Mutating a nanobody against a putative TetR family regulator

The target is a putative TetR family transcriptional regulator from Gordoniaceae, possibly just one domain of it. The site is mostly helical and rich in acids. It includes a stretch from the target's D112 to E124, another from Q52 to A59, and a neighboring patch around N46.

Target sequence: MVAQAQTRRRIKEIGRQMLLDEGYTAASIASIAEEAGFTTGAFYSNFTSKAQLTLEVLADLQQECQDELADILAAPADADVIDRLHTWCNRLLDSGWPRLELEFALSIRGDDELVATEGDRNREAVNGLAPLIAERLPVPSTGPFAAENVAEMILNMAFGIAVRNVIDPRVTADGIFESIRTVMSAQVADG

Starting nanobody: QVQLVESGGGLVQAGGSLRLSCAASRRTGNIKATAWFRQAPGKEREFVAKIRWGSDYTTYGDSVKGRFTISRDKGKNTVYLQMDSLKPEDTAVYYCAATDTYVLLRLDHEVDYWGQGTQVTVSS

Structure prediction before any mutation:
């Protein structure tokens, strides 16, 4: 029981690294198992498929992202927080996570159960971001620019930047954060 | 933390119906899916049905498809298994199971929370 749980954790750790480094298509079950020090039989004892492993990896990354964002936003809103967010966003772009999200989404299109599962995770990302928007950013509490809608826009924009960054590394979060800083400067001048 | 409590089991004639309930003893926002598993005497535990809490997407084991329906009451944090056209082969202890992760919830080791089980007996 303890040995199986340790085996599962080790396979997931190695799989996560290989999925982020090589991408979904290139990372094979055989290579993940071998790198973790186990057989493919041991892999299948713990995960029914590469897709199930990837579901769990992406869910872990999303939770870690939400936890990190909440921690950054726990500090008072000022230039230091904006700088931390800016650095953090560019680190996420370099991590391999956005490519993995895209590759996996396209790879599962024919499997209704996997699509439904990923759709739930996508909705939870919006639901996790919206309260952070509502509590910490100057957005309306209702209407078309309410926090849930702003969260949708932020996630769509982040995904767009991430996709473009794959083919053009000059596309980063810098432009968005320059705009944010400009807005914050205008608000301070008015106050 | 999460405790799952099954109810609704009992004895029923072949061809009859039963409705099982699974109530969480505490509201949690982390549950992603709830499933029913069953274990007949001398057999391995098998997957019966699953419902995802976000999308309400449902999945059924082949042996129960078309006869069993899983559903959820969001207001009560309760999941139901409506079992129609029952057969003696459906006789088993039925377990409610849940996960707070994004596993498919088809295998025992994917389950984070188990109920204690409720007996269903279908007489011929």
């Amino acid at each position: 029981m303890v040995a199986q749980a340790q085996t599962r954790r080790r396979i997931k750790e190695i799989g996560r690294q290989m999925l982020l480094d090589e991408g979904y298509t290139a990372a094979s079950i055989a290579s993940i198992a071998e790198e973790a020090g186990f057989t493919t039989g041991a892999f299948y004892s713990n995960f029914t498929s590469k897709a199930q492993l990837t579901l769990e990896v992406l869910a872990d990354l999303q939770q870690e992202c939400q936890d990190e964002l909440a921690d950054i936003l726990a500090a008072p809103a000022d230039a230091d927080v904006i700088d931390r967010l800016h650095t953090w966003c560019n680190r996420l772009l370099d991590s391999g996570w956005p490519r993995l999200e895209l590759e996996f989404a396209l790879s599962i299109r024919g499997d209704d159960e996997l699509v439904a599962t990923e759709g739930d995770r996508n909705r939870e990302a919006v639901n996790g971001l919206a309260p952070l928007i509502a509590e910490r950013l100057p957005v309306p509490s209702t209407g078309p620019f309410a926090a849930e809608n702003v969260a949708e826009m932020i996630l769509n924009m982040a995904f767009g930047i991430a996709v473009r960054n794959v083919i053009d590394p000059r596309v980063t979060a810098d432009g968005i954060f320059e705009s944010i800083r400009t807005v914050m400067s205008a608000q301070v001048a008015d106050g | 933390q999460v405790q799952l409590v099954e109810s609704g089991g009992g004895l029923v004639q072949a061809g009859g119906s039963l409705r099982l309930s699974c109530a969480a003893s505490r509201r949690t926002g982390n549950i992603k899916a709830t499933a029913w598993f069953r274990q007949a005497p001398g057999k391995e535990r098998e997957f019966v049905a699953k419902i995802r809490w976000g999308s309400d997407y449902t999945t059924y084991g082949d042996s129960v498809k078309g006869r069993f329906t899983i559903s959820r009451d969001k207001g009560k944090n309760t999941v139901y298994l409506q079992m129609d056209s029952l057969k003696p082969e459906d006789t088993a202890v039925y377990y409610c199971a849940a996960t707070d992760t994004y596993v498919l919830l088809r295998l025992d080791h994917e389950v984070d929370y188990w109920g204690q089980g409720t007996q269903v007996t279908v007489s011929s």

Numbering runs sequentially along each chain, with no antibody scheme. Each effect described here rests on how a computer model rates the interface, so structures and outcomes alike are calculated, not measured.

At the start, the binder's CDR2 lies along target residues D112 to D120, CDR3 reaches from target N46 across to R121, and K32 in CDR1 forms a salt bridge with target E124. Each mutant is built on the incumbent, meaning the best design so far, and compared with it.

1. K50R with Y57F, both in CDR2, is favored by the calculation. Arginine keeps the lysine's salt bridge to target E113, and phenylalanine rests against target D112, E113 and A116 as tyrosine did, so the hydroxyl looks dispensable. Nearby, binder R52 switches its salt bridge from target D120 to E113 and hydrogen-bonds to T117. Binder T59 gains a hydrogen bond to target E113, while binder Y102 loses touch with target T117. A richer polar network around E113 may explain the gain, though neither mutation can be credited alone. Both carry forward in the new incumbent.

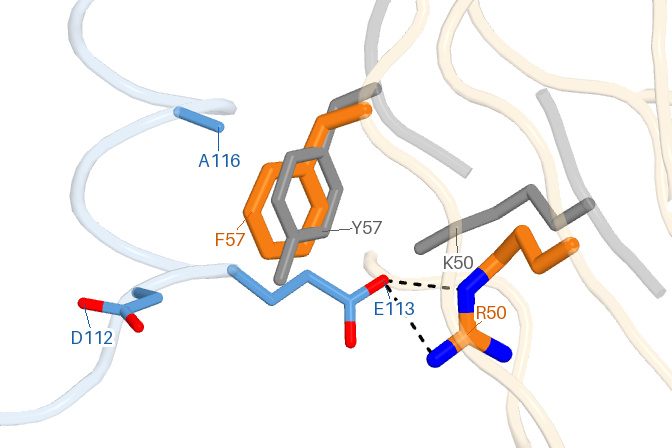
K50R and Y57F beside target D112, E113 and A116, with old side chains in gray, new ones in orange and target residues in blue. The close-ups each come from a single predicted structure, whose polar contacts are dashed; the description keeps to bonds found in a majority of the models.

2. S55T with F57V, again in CDR2, gives a large predicted loss. In the incumbent, S55 hydrogen-bonds to target D120 through both backbone and side chain, and F57 covers target D112, E113 and A116. The model cannot place the mutant reliably, so there are no new contacts to read. Threonine's extra methyl may crowd the D120 contact, or valine may be too short to replace the ring.

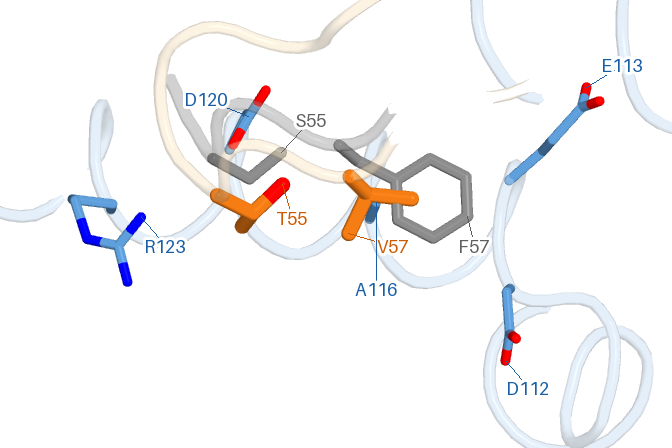
S55T and F57V with target D112, E113, A116, D120 and R123.

3. The calculation disfavors F57H in CDR2 combined with H109A in CDR3. Histidine touches the same target residues as F57, though with a smaller, more polar ring. Binder H109 lay against target R8 and N46 and hydrogen-bonded to the N46 backbone, whereas alanine only grazes them. Binder R52 also swings from target E113 back to D120, and binder K32 loses its salt bridge to target E124. The missing bond at 109 is a plausible cause, but the pair does not isolate it.

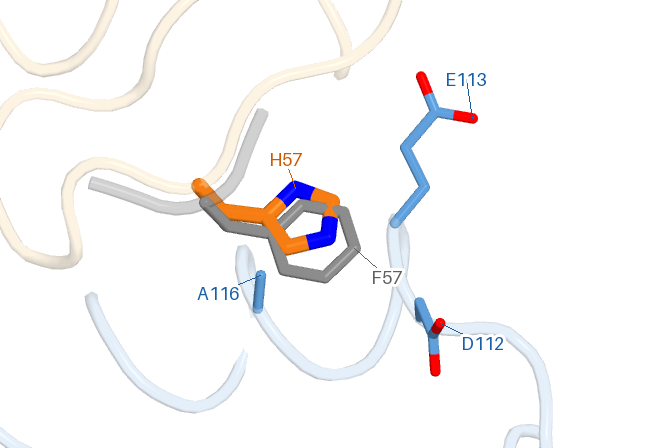
F57H against target D112, E113 and A116.

4. E110D, in CDR3, is a predicted loss. The incumbent's glutamate sits near target E56, a like charge, and the shorter aspartate makes no lasting contact with the target. Binder Y102 regains its contact with target T117. Withdrawing an acid from another acid might be expected to help, so the contacts do not explain this result.

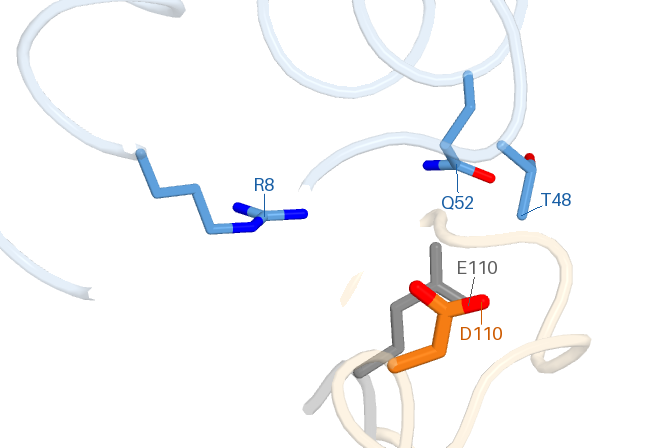
E110D with target R8, T48 and Q52.

5. Y102R with L104Y, both in CDR3, is strongly disfavored. Binder Y102 spans target A59, D120 and R121. Binder L104 nestles among target L55, E113 and L114, with its backbone hydrogen-bonded to target Q52. No trustworthy binding arrangement emerges for the mutant. Arginine might be repelled by target R121, and tyrosine might be too bulky for the leucine's niche.

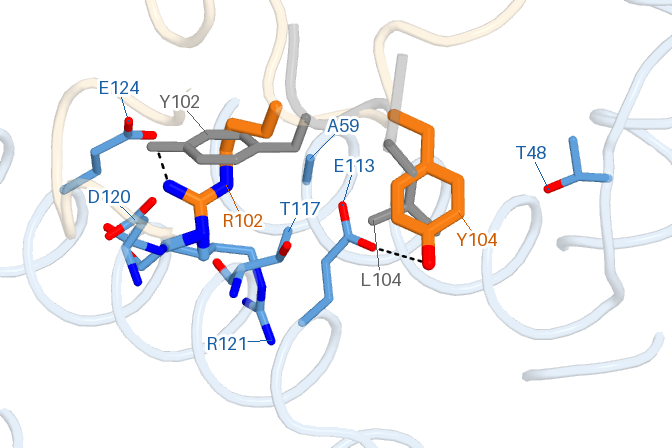
Y102R and L104Y with target A59, E113, T117, D120 and R121.

6. L104G on its own brings a predicted loss. Glycine gives up the leucine's contacts with target L55, E113 and L114, as well as the backbone hydrogen bond, and merely brushes target Q52 and E56. Binder R52 and R106 both lose their salt bridges to target E113, and new contacts, including a bridge from binder E110 to target R8, do not make up the difference. The leucine probably fills a hydrophobic patch and steadies the residues around it.

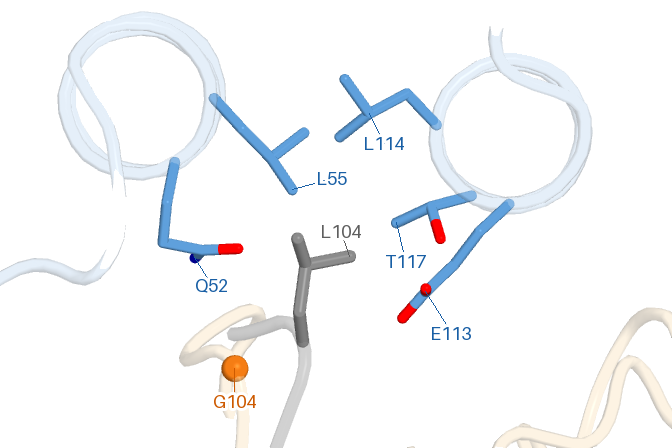
L104G with target Q52, L55, E113, L114 and T117.

7. For R50W with F57V, the calculation shows a large loss. These CDR2 mutations remove the charge that pairs with target E113 and the ring that covers target D112, E113 and A116. The mutant's position on the target is too uncertain to interpret. Tryptophan cannot form a salt bridge and valine offers less surface, so either could be responsible.

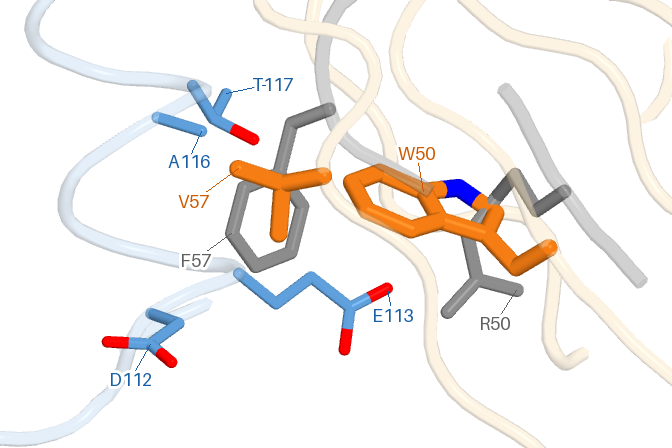
R50W and F57V near target D112, E113, A116 and T117.

8. H109N leaves the prediction essentially unchanged. Histidine lay against target R8 and N46 and bonded to the N46 backbone, while asparagine bonds to the backbone of target S45 instead. Binder Y102 also picks up target T117. A smaller polar side chain can apparently stand in for the ring here, but the incumbent keeps H109.

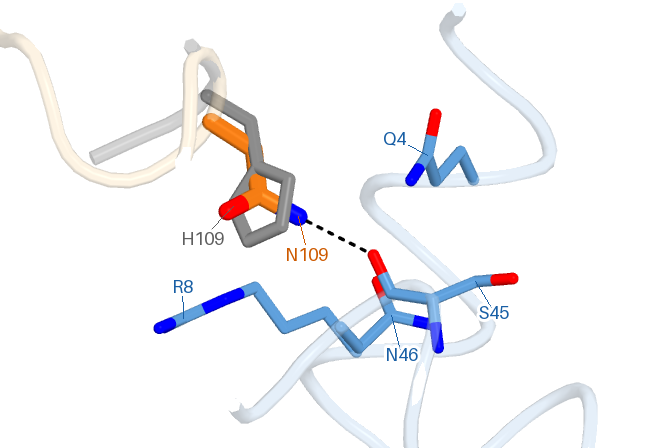
H109N with target Q4, R8, S45 and N46.

9. R50Y in CDR2 with Y102V in CDR3 is heavily disfavored. Tyrosine at 50 lacks the charge for the salt bridge to target E113, and valine at 102 is probably too short to span target A59, D120 and R121. The model settles on no dependable complex, and the two effects cannot be separated.

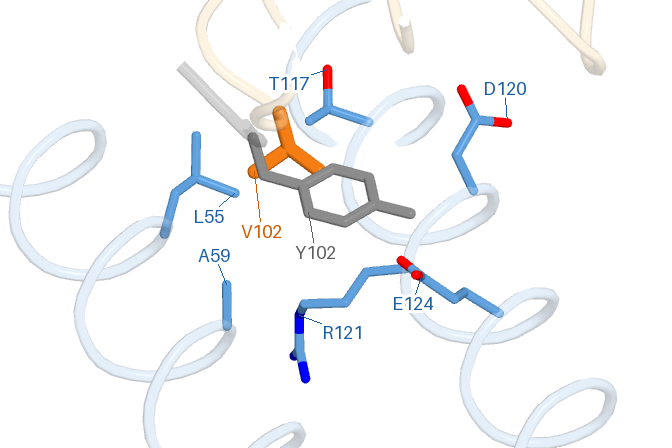
Y102V, laid onto the incumbent's pose, with target A59, T117, D120 and R121.

10. A large predicted loss follows from S55R alone. Serine holds target D120 with backbone and side-chain hydrogen bonds, and the arginine mutant cannot be docked with any certainty. Arginine might seem a natural partner for aspartate, but this spot probably needs a short donor at close range. A long cation may also be unwelcome near target R123.

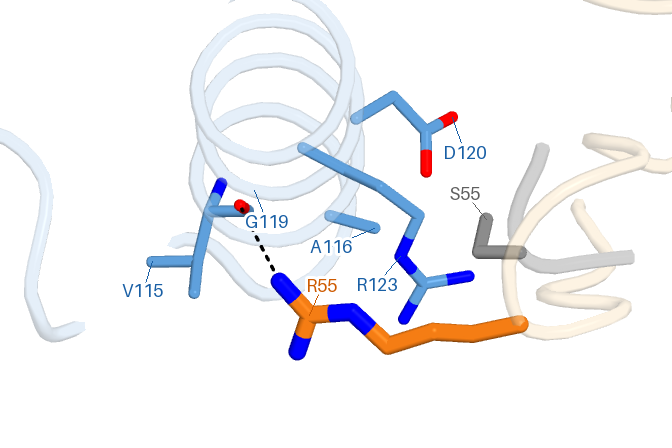
S55R with target A116, G119, D120 and R123.

11. R50Y with G54Q, both in CDR2, comes out strongly disfavored. Binder R50 again gives up the charge it offers target E113, while G54 had only a glancing contact with target D120. The mutant has no reliable placement. Glutamine could strain a turn that relies on glycine, but R50Y appears in mutant 9 too, so the effect of G54Q remains unknown.

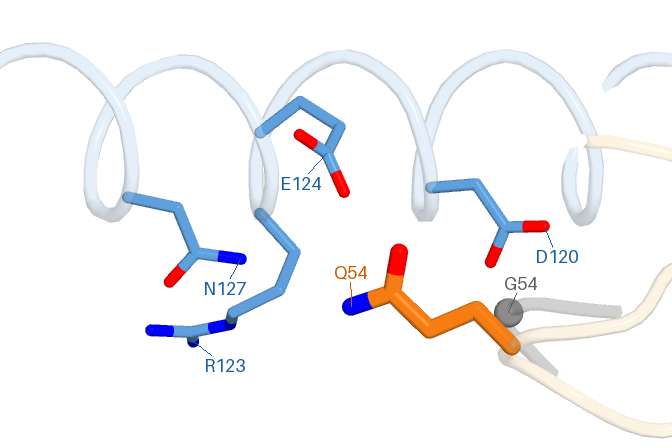
G54Q with target D120, R123, E124 and N127.

12. S55Y with F57A produces a large predicted loss. A bulky ring replaces the serine bonded to target D120, and a methyl replaces the ring over target D112, E113 and A116. Again the model offers no credible complex. The result fits a need for a small residue at binder position 55 and a broad one at 57, without showing which matters more.

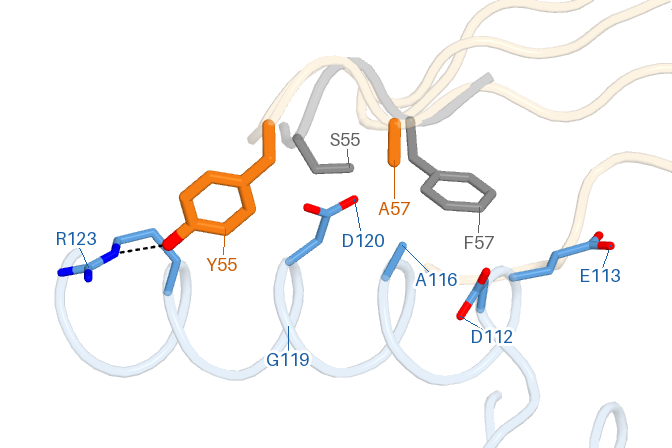
S55Y and F57A with target D112, E113, A116, D120 and R123.

13. R52L, in CDR2, is a predicted gain. Arginine formed a salt bridge with target E113 and a hydrogen bond with T117, whereas leucine lies against target A116, T117 and D120. Binder R50 takes over the bond to T117, the backbone of binder G54 bonds to target D120, and binder Y102 contacts T117. With binder R50 and R106 already serving E113, this arginine was probably redundant, and a compact hydrophobe seems to suit the helix surface better. This mutant becomes the incumbent.

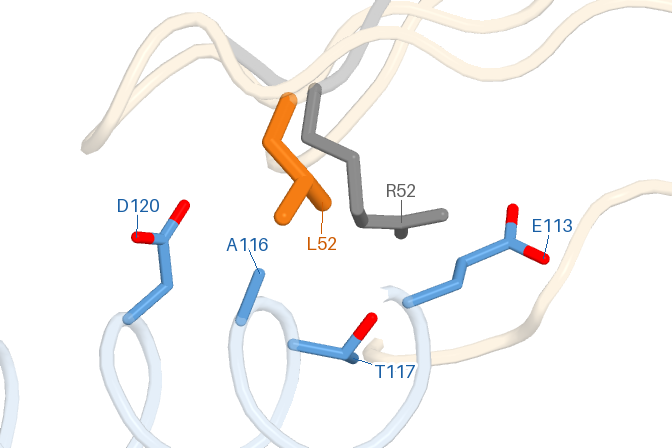
R52L with target E113, A116, T117 and D120.

14. The calculation favors V103T with H109N, both in CDR3. Valine touched target Q52 and E56, and threonine keeps only E56, where its more polar side chain may be better suited. In this incumbent, H109 hydrogen-bonded to target R8 and the N46 backbone. Asparagine likewise bonds to R8 and N46 and still rests against R8. H109N was neutral in mutant 8, which hints at a role for V103T, but that test predates R52L, so the credit stays uncertain. Both mutations are kept.

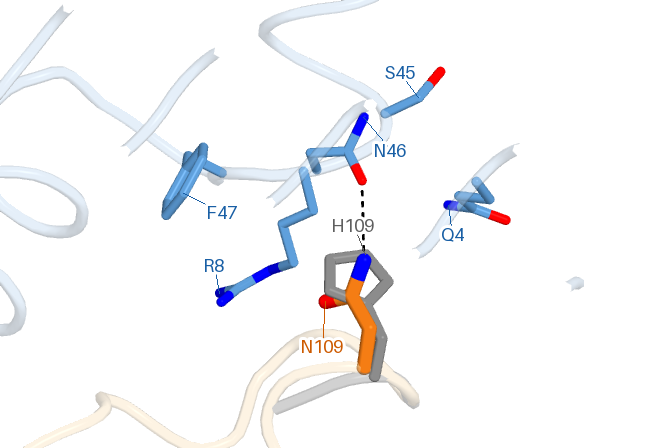
H109N with target R8, S45, N46 and F47.

15. N109W with E110R, in CDR3, is a large predicted loss. Tryptophan touches target N46 but loses asparagine's hydrogen bonds to R8 and N46. Glutamate at 110 lay against target Q52 and near E56, and arginine does form a salt bridge with E56, but it also presses against the like charge of target R8. Binder L107 loses its contacts with target N46 and F47. The new bridge seems not to repay the disturbance to this end of the loop.

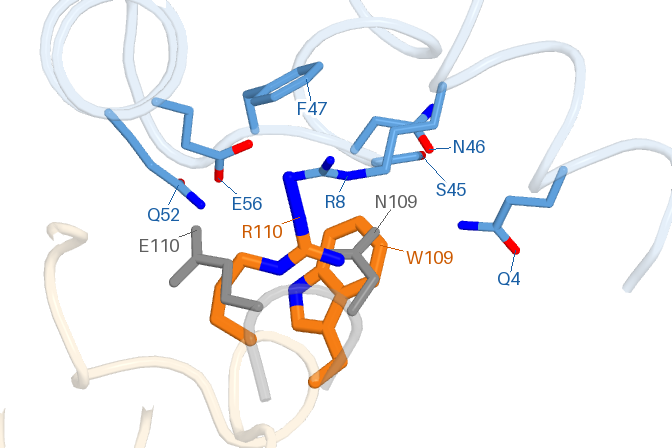
N109W and E110R with target R8, N46, F47, Q52 and E56.

The best design is mutant 14, which carries K50R, R52L, Y57F, V103T and H109N. The calculation favors it over the start by a wide margin and is confident in its interface.

Final nanobody: QVQLVESGGGLVQAGGSLRLSCAASRRTGNIKATAWFRQAPGKEREFVARILWGSDFTTYGDSVKGRFTISRDKGKNTVYLQMDSLKPEDTAVYYCAATDTYTLLRLDNEVDYWGQGTQVTVSS

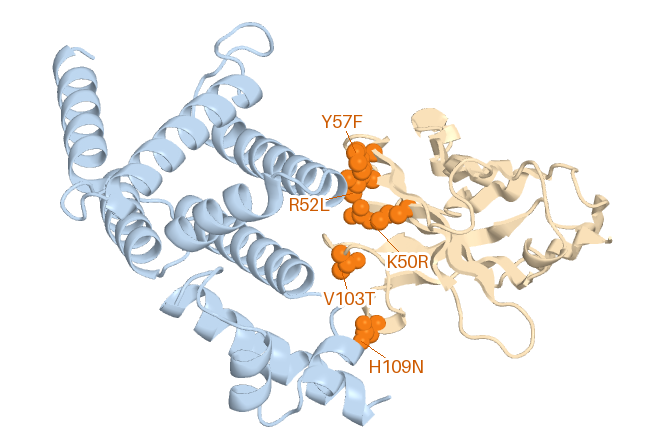
The final complex, with the target in pale blue, the binder in pale orange and side chains that differ from the start as orange spheres.

Against this target, the predictions favor a binder that meets E113 with positive charges, from R50 and R106, and E124 with K32. Target D120 is best served by short-range hydrogen bonds from binder S55 and the G54 backbone. Despite the acids, nonpolar surface matters too: leucine at binder position 52 over target A116 and T117, an aromatic ring at 57 over D112 to A116, tyrosine at 102 between target A59 and R121, and leucine at 104 against target L55 and L114. Binder position 109 suits a modest hydrogen-bonding residue facing target R8 and N46, and threonine at 103 is accepted beside target E56.

The clearest things to avoid, each disfavored as a single mutation, are arginine at binder position 55, stripping the side chain from 104, and shortening E110 to aspartate. On evidence from paired mutations only, the predictions also argue against aromatics at 50, small residues at 57, replacing Y102, and placing tryptophan and arginine at 109 and 110 next to target R8.